A phenylalanine at the end of a short helix is the landmark of this site, which lies on a helix-turn-helix DNA binding protein from an unclassified Caudoviricetes phage. The binder is an antibody Fv, numbered sequentially along each chain. All structures and changes in binding described here come from computation, and none has been checked by experiment.

Target sequence: MTRLTHTCLTSYMNHEVTLISTSEVAKAFGVGRPAVSRWVRSGKLKPALTTPGGHHKFDKAAIAALIEESTSGCITEPEQARSA

Starting Fv: VH: QVQLVQSGAEVKKPGSSVKVSCKASGGSIYNMLISWVRQAPGQGLEWMGWIFAMLEVANYAQKFQGRVIITADESSNTAYMELNSLKSEDTAVYYCAKREREPEEEGGKLVLKLKDIWGQGTMVTVSS VL: DIVLTQTPLSLPVSLGDQASISCRSSQSVSNYILPNALHWYLQKPGQSPKLLIYKISNRASGVPDRFSGSGSGTDFTLKISRVEAEDLGVYFCSQGDETGRVTFGAGTKLELK

Predicted structure:
């Protein structure tokens, strides 16, 4: 009964994860890094992981899906297996 | 299912502005990436820009930068495209569109395929 | 920034023919940030465009399997294995650049001989 917390309209369960930085996400949306940080803090965007140095990394496929596909705000969380 | 319904045809003079609306039903425009595409009579498709209200971001084609404003109003569930300083070359059908995934069942597995949803188009004629 | 060049601009066919349409991109856009795959649309007379193929080779919902897409780098192809009357119209390719800005090709009109 375990489910991924979503990008619920994507097929991320079968893709290899490619990680991109906050700066790369900012470039993709045409904004500065502070805007991406605000999105993370407000829960609008979830990192795939955060490095020991505190840097956020994002699933490239999930970011591309937001740009190319209309999803209901679902983003795959890397901790899904722990919270089942 | 999502539908996009656009405002009616408009006739405009050069130098004026037009604001085309795109009302969504079947989902919240806040969660949609709405693209705007135009097509002059007998011509190809030309992307103008998109808005993603949840992230408070809009992106514009270089050609339209400075003349186009794309907005979304969550309370009316409507996106808008405003084009300023109209010229005769701006005579076109203007479309709003979005993509979404559609689940299909295959052998007990859920497979997501993409589809698009287009507004019906809004003819804007710019003439003296 | 990206220019998409479609060939041919007009493709006369007989029903039952195989058809092949080319789209060439001015840049390879498998960039790290935006994996901008090439998409294909069909516009029938008097209608809005409709997505046919997304991310190079995936058929959109409801698209018959006689449509296939292929390609990599800067060169992409749409094939129709047996043209039917409902397939007539104008085909457009599209691709986004590294900042998410979209470009369309000029179109290929598939029409009866």
């Amino acid at each position: 009964m375990t489910r991924l917390t979503h990008t619920c309209l994507t097929s991320y369960m079968n893709h290899e994860v490619t990680l991109i930085s906050t700066s790369e996400v900012a470039k993709a949306f045409g904004v500065g890094r502070p805007a991406v940080s605000r999105w993370v803090r407000s829960g609008k965007l979830k990192p795939a992981l955060t490095t020991p140095g505190g840097h956020h990394k994002f699933d490239k496929a999930a970011i591309a899906a937001l740009i190319e596909e209309s999803t209901s705000g679902c983003i795959t969380e890397p901790e899904q297996a722990r919270s089942a | 299912q999502v539908q996009l319904v656009q405002s009616g045809a408009e006739v405009k003079k050069p130098g004026s502005s037009v604001k085309v609306s795109c009302k969504a039903s079947g989902g919240s425009i806040y969660n949609m990436l709405i693209s705007w595409v135009r097509q002059a009579p007998g011509q190809g498709l030309e992307w103008m820009g998109w808005i993603f209200a949840m992230l408070e971001v809009a992106n514009y084609a270089q050609k339209f930068q400075g003349r186009v404003i794309i907005t979304a109003d969550e309370s009316s569930n409507t996106a808008y495209m405003e084009l300023n300083s109209l010229k005769s070359e701006d005579t076109a059908v203007y479309y709003c569109a979005k993509r979404e995934r559609e689940p299909e069942e295959e052998g007990g597995k859920l497979v997501l395929k993409l589809k698009d949803i287009w507004g019906q188009g809004t003819m804007v004629t710019v003439s003296s | 920034d990206i220019v998409l060049t479609q060939t041919p601009l007009s493709l006369p066919v007989s029903l039952g023919d195989q058809a092949s349409i080319s789209c060439r991109s001015s840049q390879s856009v498998s960039n790290y940030i935006l994996p901008n795959a090439l998409h294909w649309y069909l516009q029938k007379p008097g209608q809005s465009p409709k997505l046919l193929i997304y991310k190079i080779s995936n058929r959109a919902s409801g698209v018959p399997d006689r449509f296939s897409g292929s390609g990599s780098g800067t060169d992409f192809t749409l094939k129709i294995s047996r043209v039917e009357a409902e397939d007539l119209g104008v085909y457009f390719c599209s691709q986004g650049d590294e900042t998410g800005r979209v470009t369309f090709g000029a179109g290929t009109k598939l029409e009866l001989k």

In the starting model, that phenylalanine, target Phe29, is contacted by VH Trp50 and Leu55 of CDR-H2. VL CDR-L1 lies against target Ala28, Ala64 and Ile67, while VH CDR-H3 reaches target Glu69 and Ser70. Each candidate is built on, and compared with, the best design so far, called the parent sequence.

## Candidate 1: VH M32Y/E100Q

The pair VH M32Y/E100Q is computed to be unfavorable. In CDR-H1, VH Met32 grazes target Ser70, and its tyrosine replacement only grazes Thr71. In CDR-H3, VH Gln100 sits more closely against target Ser70 than the glutamate does. These small changes do not explain the loss, and neither mutation is kept.

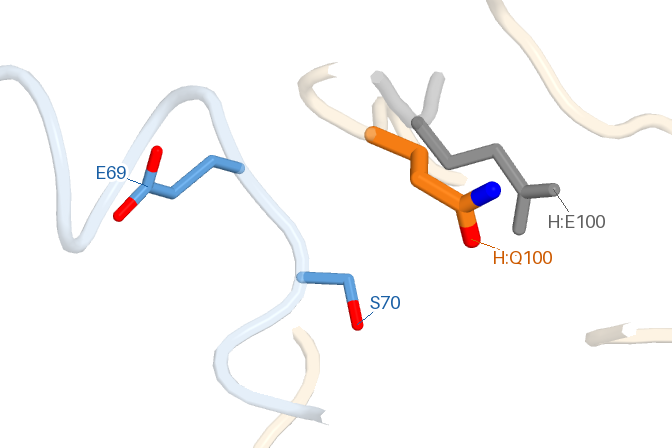
VH E100Q beside target Glu69 and Ser70, with the old side chain in gray, the new one in orange and target residues in blue. Each close-up shows one of several predicted models, with close polar atoms joined by dashes; the text follows the consensus of the predictions, so the two can differ.

## Candidate 2: VH L112E

VH L112E is computed to be neutral. The CDR-H3 leucine rests on target Leu9, whereas the glutamate makes only a glancing contact with Gly73. The pose shifts, and VL Ile33 leaves target Glu24. The leucine pairing appears to contribute little, and the parent sequence stands.

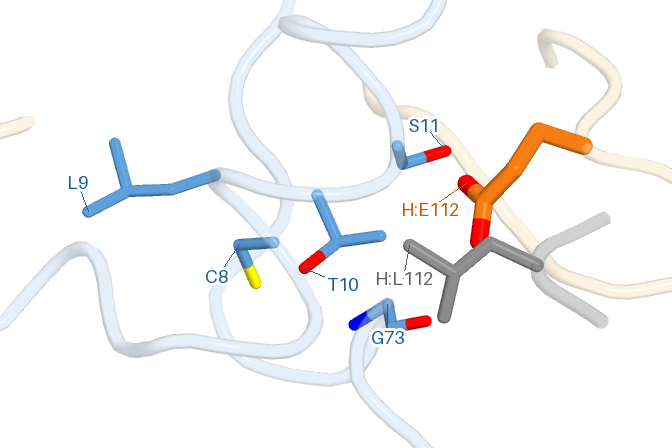
VH L112E with target Cys8, Leu9, Thr10, Ser11 and Gly73.

## Candidate 3: VH L55S

With VH L55S, the Fv is expected to be a much weaker binder. VH Leu55 lies against both target Phe29 and Trp39, and its backbone hydrogen bonds to Trp39. The serine variant has no reliable pose. Serine retains the backbone groups, so the likely problem is the loss of a hydrophobic side chain that covers two aromatic rings. Leucine stays.

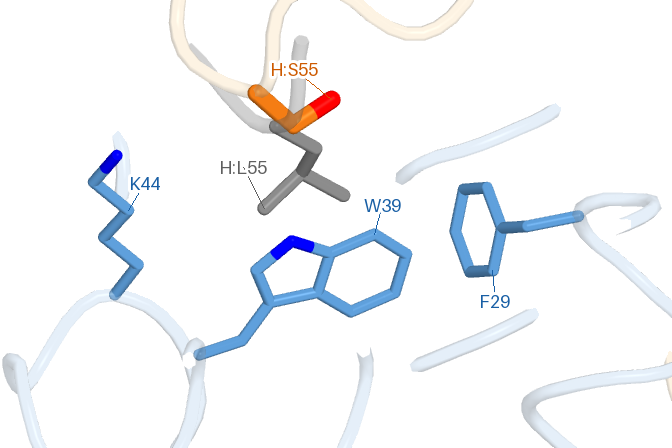
Overlay of VH L55S near target Phe29, Trp39 and Lys44.

## Candidate 4: VH L114Y / VL G100Q

Combining VH L114Y with VL G100Q is computed to be favorable. In CDR-H3, VH Leu114 leans on target Glu69, while the tyrosine lies against Glu68 and hydrogen bonds to it. In CDR-L3, VL Gly100 has no consistent contact, but glutamine reaches the backbone of target Ala28 with a hydrogen bond and touches Ile67.

The pose adjusts as well. VH Arg101 moves its salt bridge from target Glu69 to Glu68, VH Phe52 gains Phe29, VL Thr99 gains Gly30, and VL Ile33 loses Glu24. Both new side chains combine contact area with a hydrogen-bonding tip, which plausibly suits this mixed surface, though their contributions cannot be separated. This becomes the parent sequence.

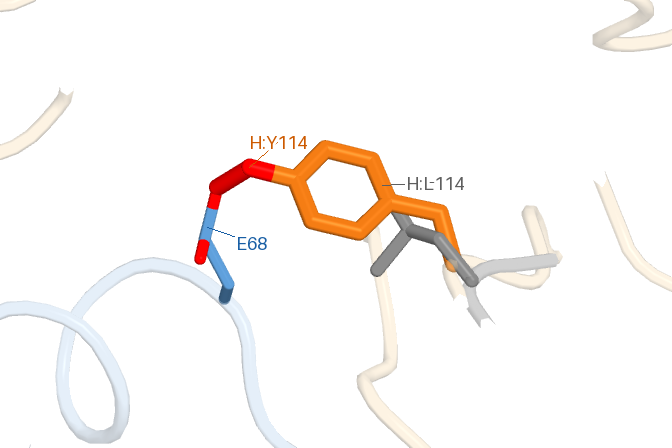
Overlay of VH L114Y next to target Glu68.

## Candidate 5: VH V57R / VL T99V

VH V57R together with VL T99V is computed to be strongly unfavorable. In the parent sequence, VH Val57 sits on target Val31 and VL Thr99 on Gly30, both in the turn after Phe29. The variant cannot be placed with confidence. A long, charged arginine may fit poorly against Val31, or valine may lack a useful hydroxyl at VL 99. Both are dropped.

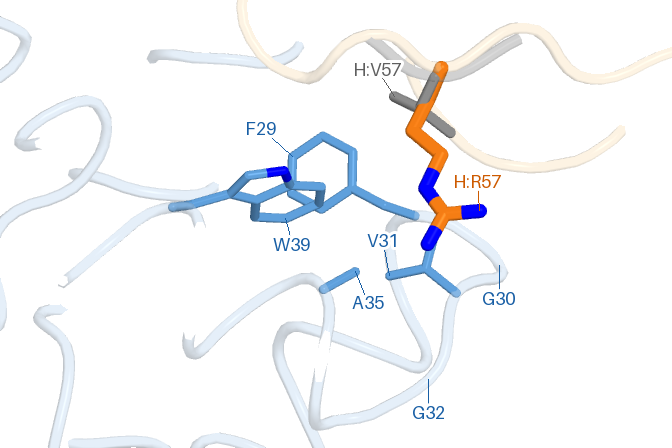
Overlay of VH V57R with target Phe29, Gly30, Val31, Gly32, Ala35 and Trp39.

## Candidate 6: VL Y32H

Predicted binding is essentially unchanged by VL Y32H. Tyrosine and histidine at this CDR-L1 position make the same hydrogen bond from their backbone to target Lys60. A bond made by the main chain can survive a change of ring, which probably explains the tolerance. Tyrosine is retained.

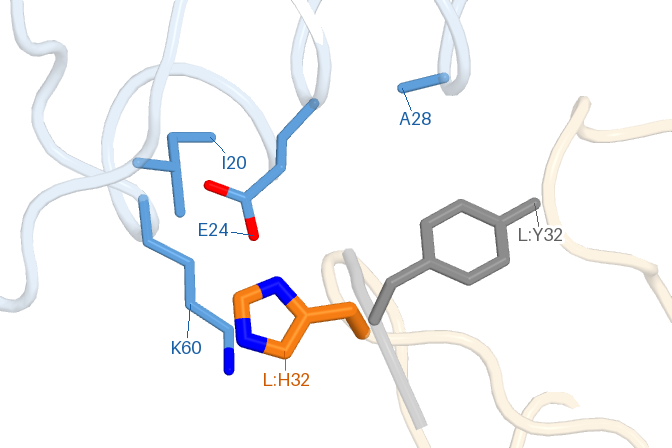
VL Y32H among target Ile20, Glu24, Ala28 and Lys60.

## Candidate 7: VH L112E

On the current parent sequence, VH L112E is expected to bind about as well as the leucine form. VH Leu112 now has no persistent partner, and the glutamate touches and hydrogen bonds to target Thr7. Meanwhile, VH Arg101 returns from target Glu68 to Glu69, and VH Phe52 loses Phe29. The gains and losses may cancel, or this peripheral position may matter little. The mutation is not adopted.

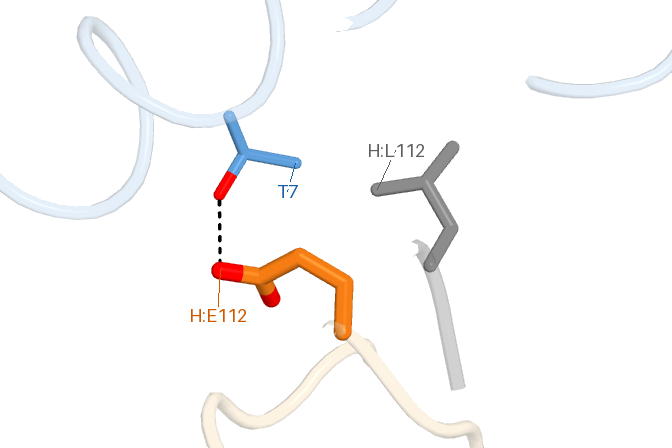
Overlay of VH L112E beside target Thr7.

## Candidate 8: VH E100I / VL K55P

The candidate carrying VH E100I and VL K55P is expected to be a weaker binder. VH Ile100 contacts target Ser70 just as the glutamate does. In CDR-L2, VL Lys55 brushes target Glu68, and proline loses that contact.

In the shifted pose, VH Met54 gains target Leu66 and VH Lys98 bonds to the Ile67 backbone, but VL Leu34, Thr99 and Gln100 lose Glu68, Gly30 and Ile67, respectively. Proline removes a positive charge near an acidic residue and may distort the loop, although the isoleucine could also be responsible. Neither is carried forward.

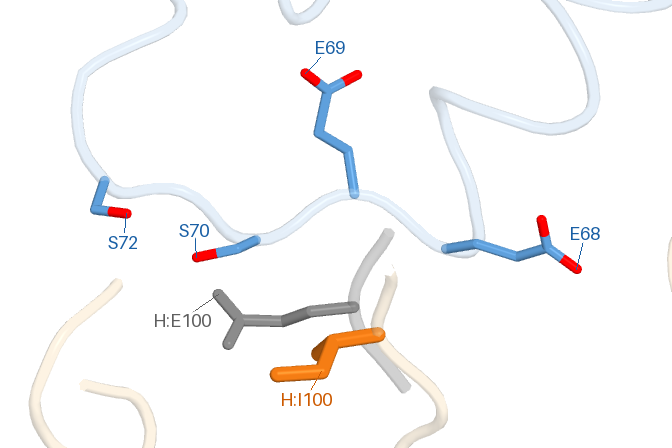
VH E100I with target Glu68, Glu69, Ser70 and Ser72.

## Candidate 9: VH W50M

VH W50M is computed to be unfavorable. The tryptophan presses against target Phe29, whereas methionine finds no lasting contact. As the Fv shifts, VH Val57 gains target Trp39, VH Asn59 bonds to the Phe29 backbone, and VH Arg101 pairs with Glu69. However, VL Glu98, Thr99 and Gln100 lose their packing on target Lys27, Gly30 and Ile67. The broad, rigid indole seems to seat the Fv in a way that flexible methionine cannot, so tryptophan remains.

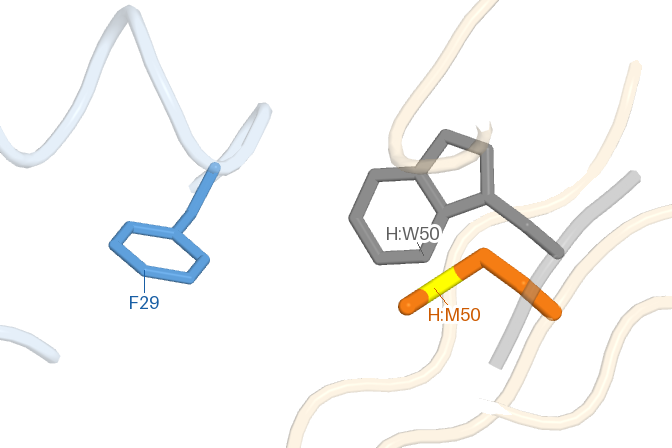
VH W50M next to target Phe29.

## Candidate 10: VH L112W / VL I33R

A much weaker binder is expected from VH L112W with VL I33R. VH Leu112 has no stable contact to lose, but VL Ile33 nestles among target Ile20, Ala28, Ile63 and Ala64. No dependable pose emerges for the variant. Putting a charge into that hydrophobic pocket is the likelier cause, though the bulky tryptophan is not tested alone. Both mutations are discarded.

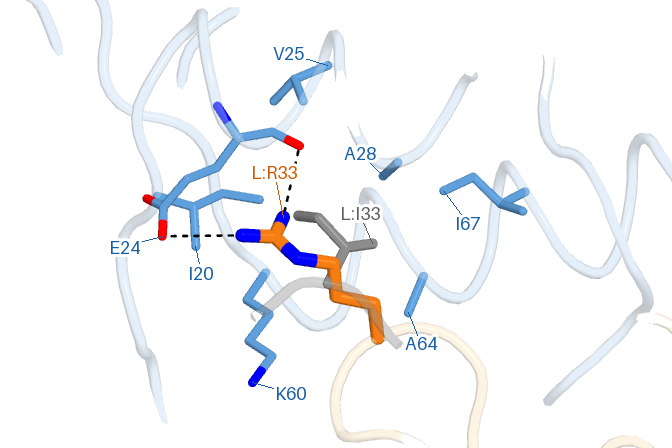
VL I33R with target Ile20, Glu24, Val25, Ala28, Lys60, Ala64 and Ile67.

## Candidate 11: VL E98L

On its own, VL E98L is computed to be highly unfavorable. The CDR-L3 glutamate lies along target Lys27 and forms a salt bridge with it. Leucine instead contacts target Ile67 in an altered pose, where VH Leu33 loses Ile67, VH Trp50 loses Phe29 and VL Thr99 loses Gly30. The charge pair may help orient the Fv, and a new hydrophobic contact does not appear to compensate. Glutamate is kept.

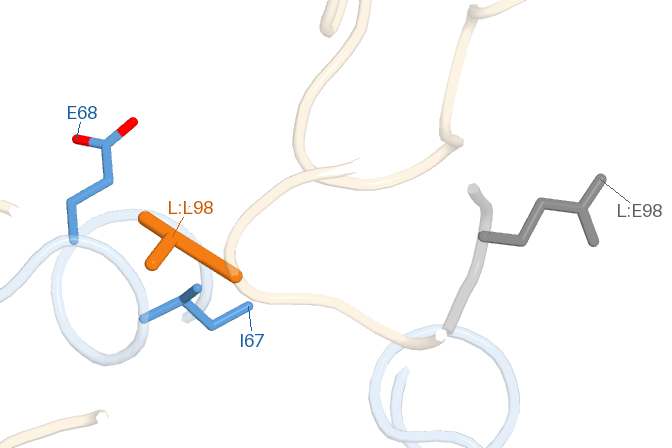
Overlay of VL E98L near target Ile67 and Glu68.

## Candidate 12: VH L33V / VL I33S

The double mutant VH L33V / VL I33S is expected to bind far more weakly. In the parent sequence, VH Leu33 touches target Ile67, and VL Ile33 fills the pocket lined by Ile20, Ala28, Ile63 and Ala64. With both shortened, the pose is too uncertain to interpret. Lost hydrophobic packing is a reasonable inference and fits candidate 10, but neither candidate isolates VL 33. The parent sequence is unchanged.

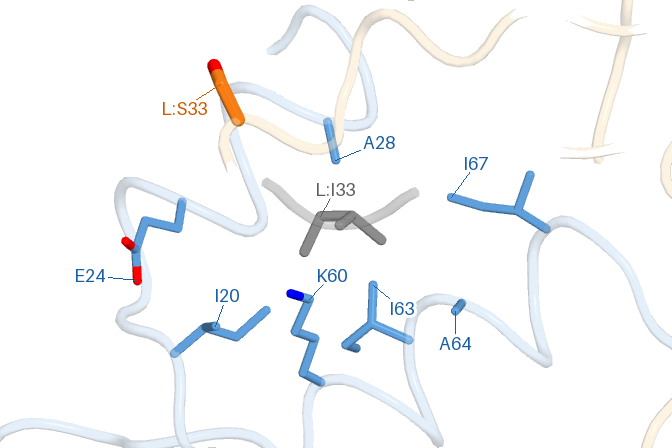
Overlay of VL I33S with target Ile20, Glu24, Ala28, Lys60, Ile63, Ala64 and Ile67.

## Candidate 13: VL L34I

The effect of VL L34I is computed to be negligible. Both isomers lie against target Ala64, Ile67 and Glu68, although the pose moves and VH Arg101 trades Glu68 for Glu69. This helix face seems to accept either branching pattern, and the arginine either glutamate. Leucine stays in place.

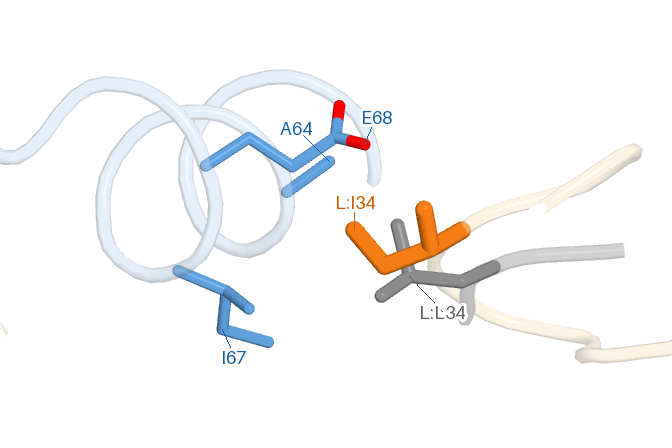
VL L34I against target Ala64, Ile67 and Glu68.

## Candidate 14: VL T99S

With VL T99S, the Fv is expected to be a stronger binder. Threonine rests on target Gly30, whereas serine hydrogen bonds to the backbone of Lys27. Carbonyls at the end of a helix often lack partners, and removing the methyl group may let the hydroxyl reach one. The mutation joins the parent sequence.

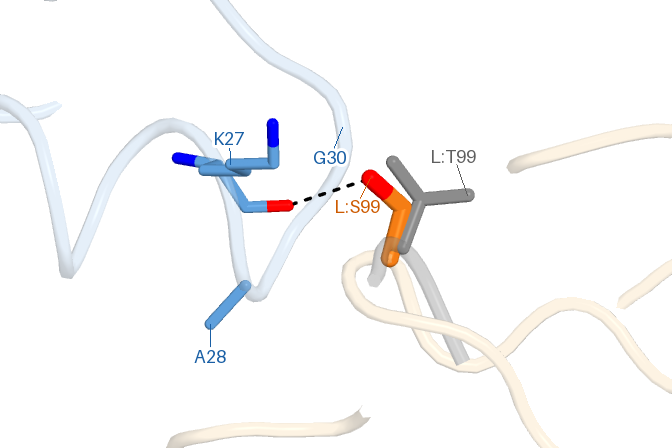
VL T99S with target Lys27, Ala28 and Gly30.

## Candidate 15: VH L55R/R101N

VH L55R/R101N is computed to be very unfavorable. It replaces VH Leu55, which covers target Phe29 and Trp39, and VH Arg101, which lies against Glu68 and forms a salt bridge with it. The variant yields no trustworthy pose. Losing the leucine could be enough, as candidate 3 suggests, so the cost of losing the arginine is unknown. Neither mutation is retained.

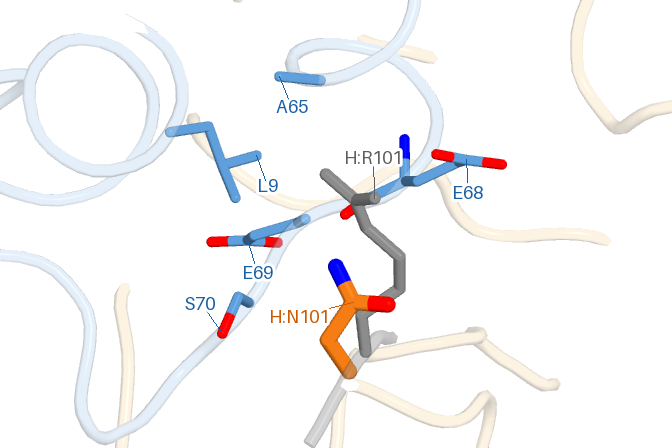
Overlay of VH R101N with target Leu9, Ala65, Glu68, Glu69 and Ser70.

## The resulting design and what the target prefers

The best design is candidate 14, carrying VH L114Y and VL T99S/G100Q. It is expected to be a much stronger binder than the starting Fv, and its modelled interface is of moderate confidence.

Final Fv: VH: QVQLVQSGAEVKKPGSSVKVSCKASGGSIYNMLISWVRQAPGQGLEWMGWIFAMLEVANYAQKFQGRVIITADESSNTAYMELNSLKSEDTAVYYCAKREREPEEEGGKLVLKYKDIWGQGTMVTVSS VL: DIVLTQTPLSLPVSLGDQASISCRSSQSVSNYILPNALHWYLQKPGQSPKLLIYKISNRASGVPDRFSGSGSGTDFTLKISRVEAEDLGVYFCSQGDESQRVTFGAGTKLELK

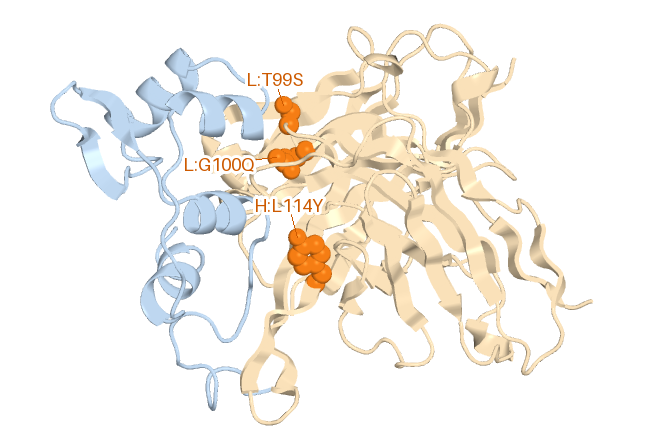
The final complex, with the target in pale blue, the Fv in pale orange and side chains that differ from the start as orange spheres.

The predictions favor hydrophobic cover for target Phe29 and Trp39, with tryptophan at VH 50 and leucine at VH 55. On the evidence of paired mutations, they also favor isoleucine at VL 33 in the pocket by target Ala28, Ile63 and Ala64. Either leucine or isoleucine serves at VL 34.

Around that core, the models prefer polar partners. Near target Lys27, these are glutamate at VL 98, although its salt bridge is absent from the final model, and serine at VL 99. Glutamine at VL 100 for the target Ala28 backbone and tyrosine at VH 114 for Glu68 are favored as a pair, with VH Arg101 and VL Lys55 supplying positive charge beside Glu68.

VH 112 tolerates glutamate, and VL 32 tolerates histidine. The changes the predictions argue against are shrinking or charging the hydrophobic contacts, replacing the ring at VH 50 with a flexible chain, and exchanging the acid at VL 98 for a hydrophobic residue.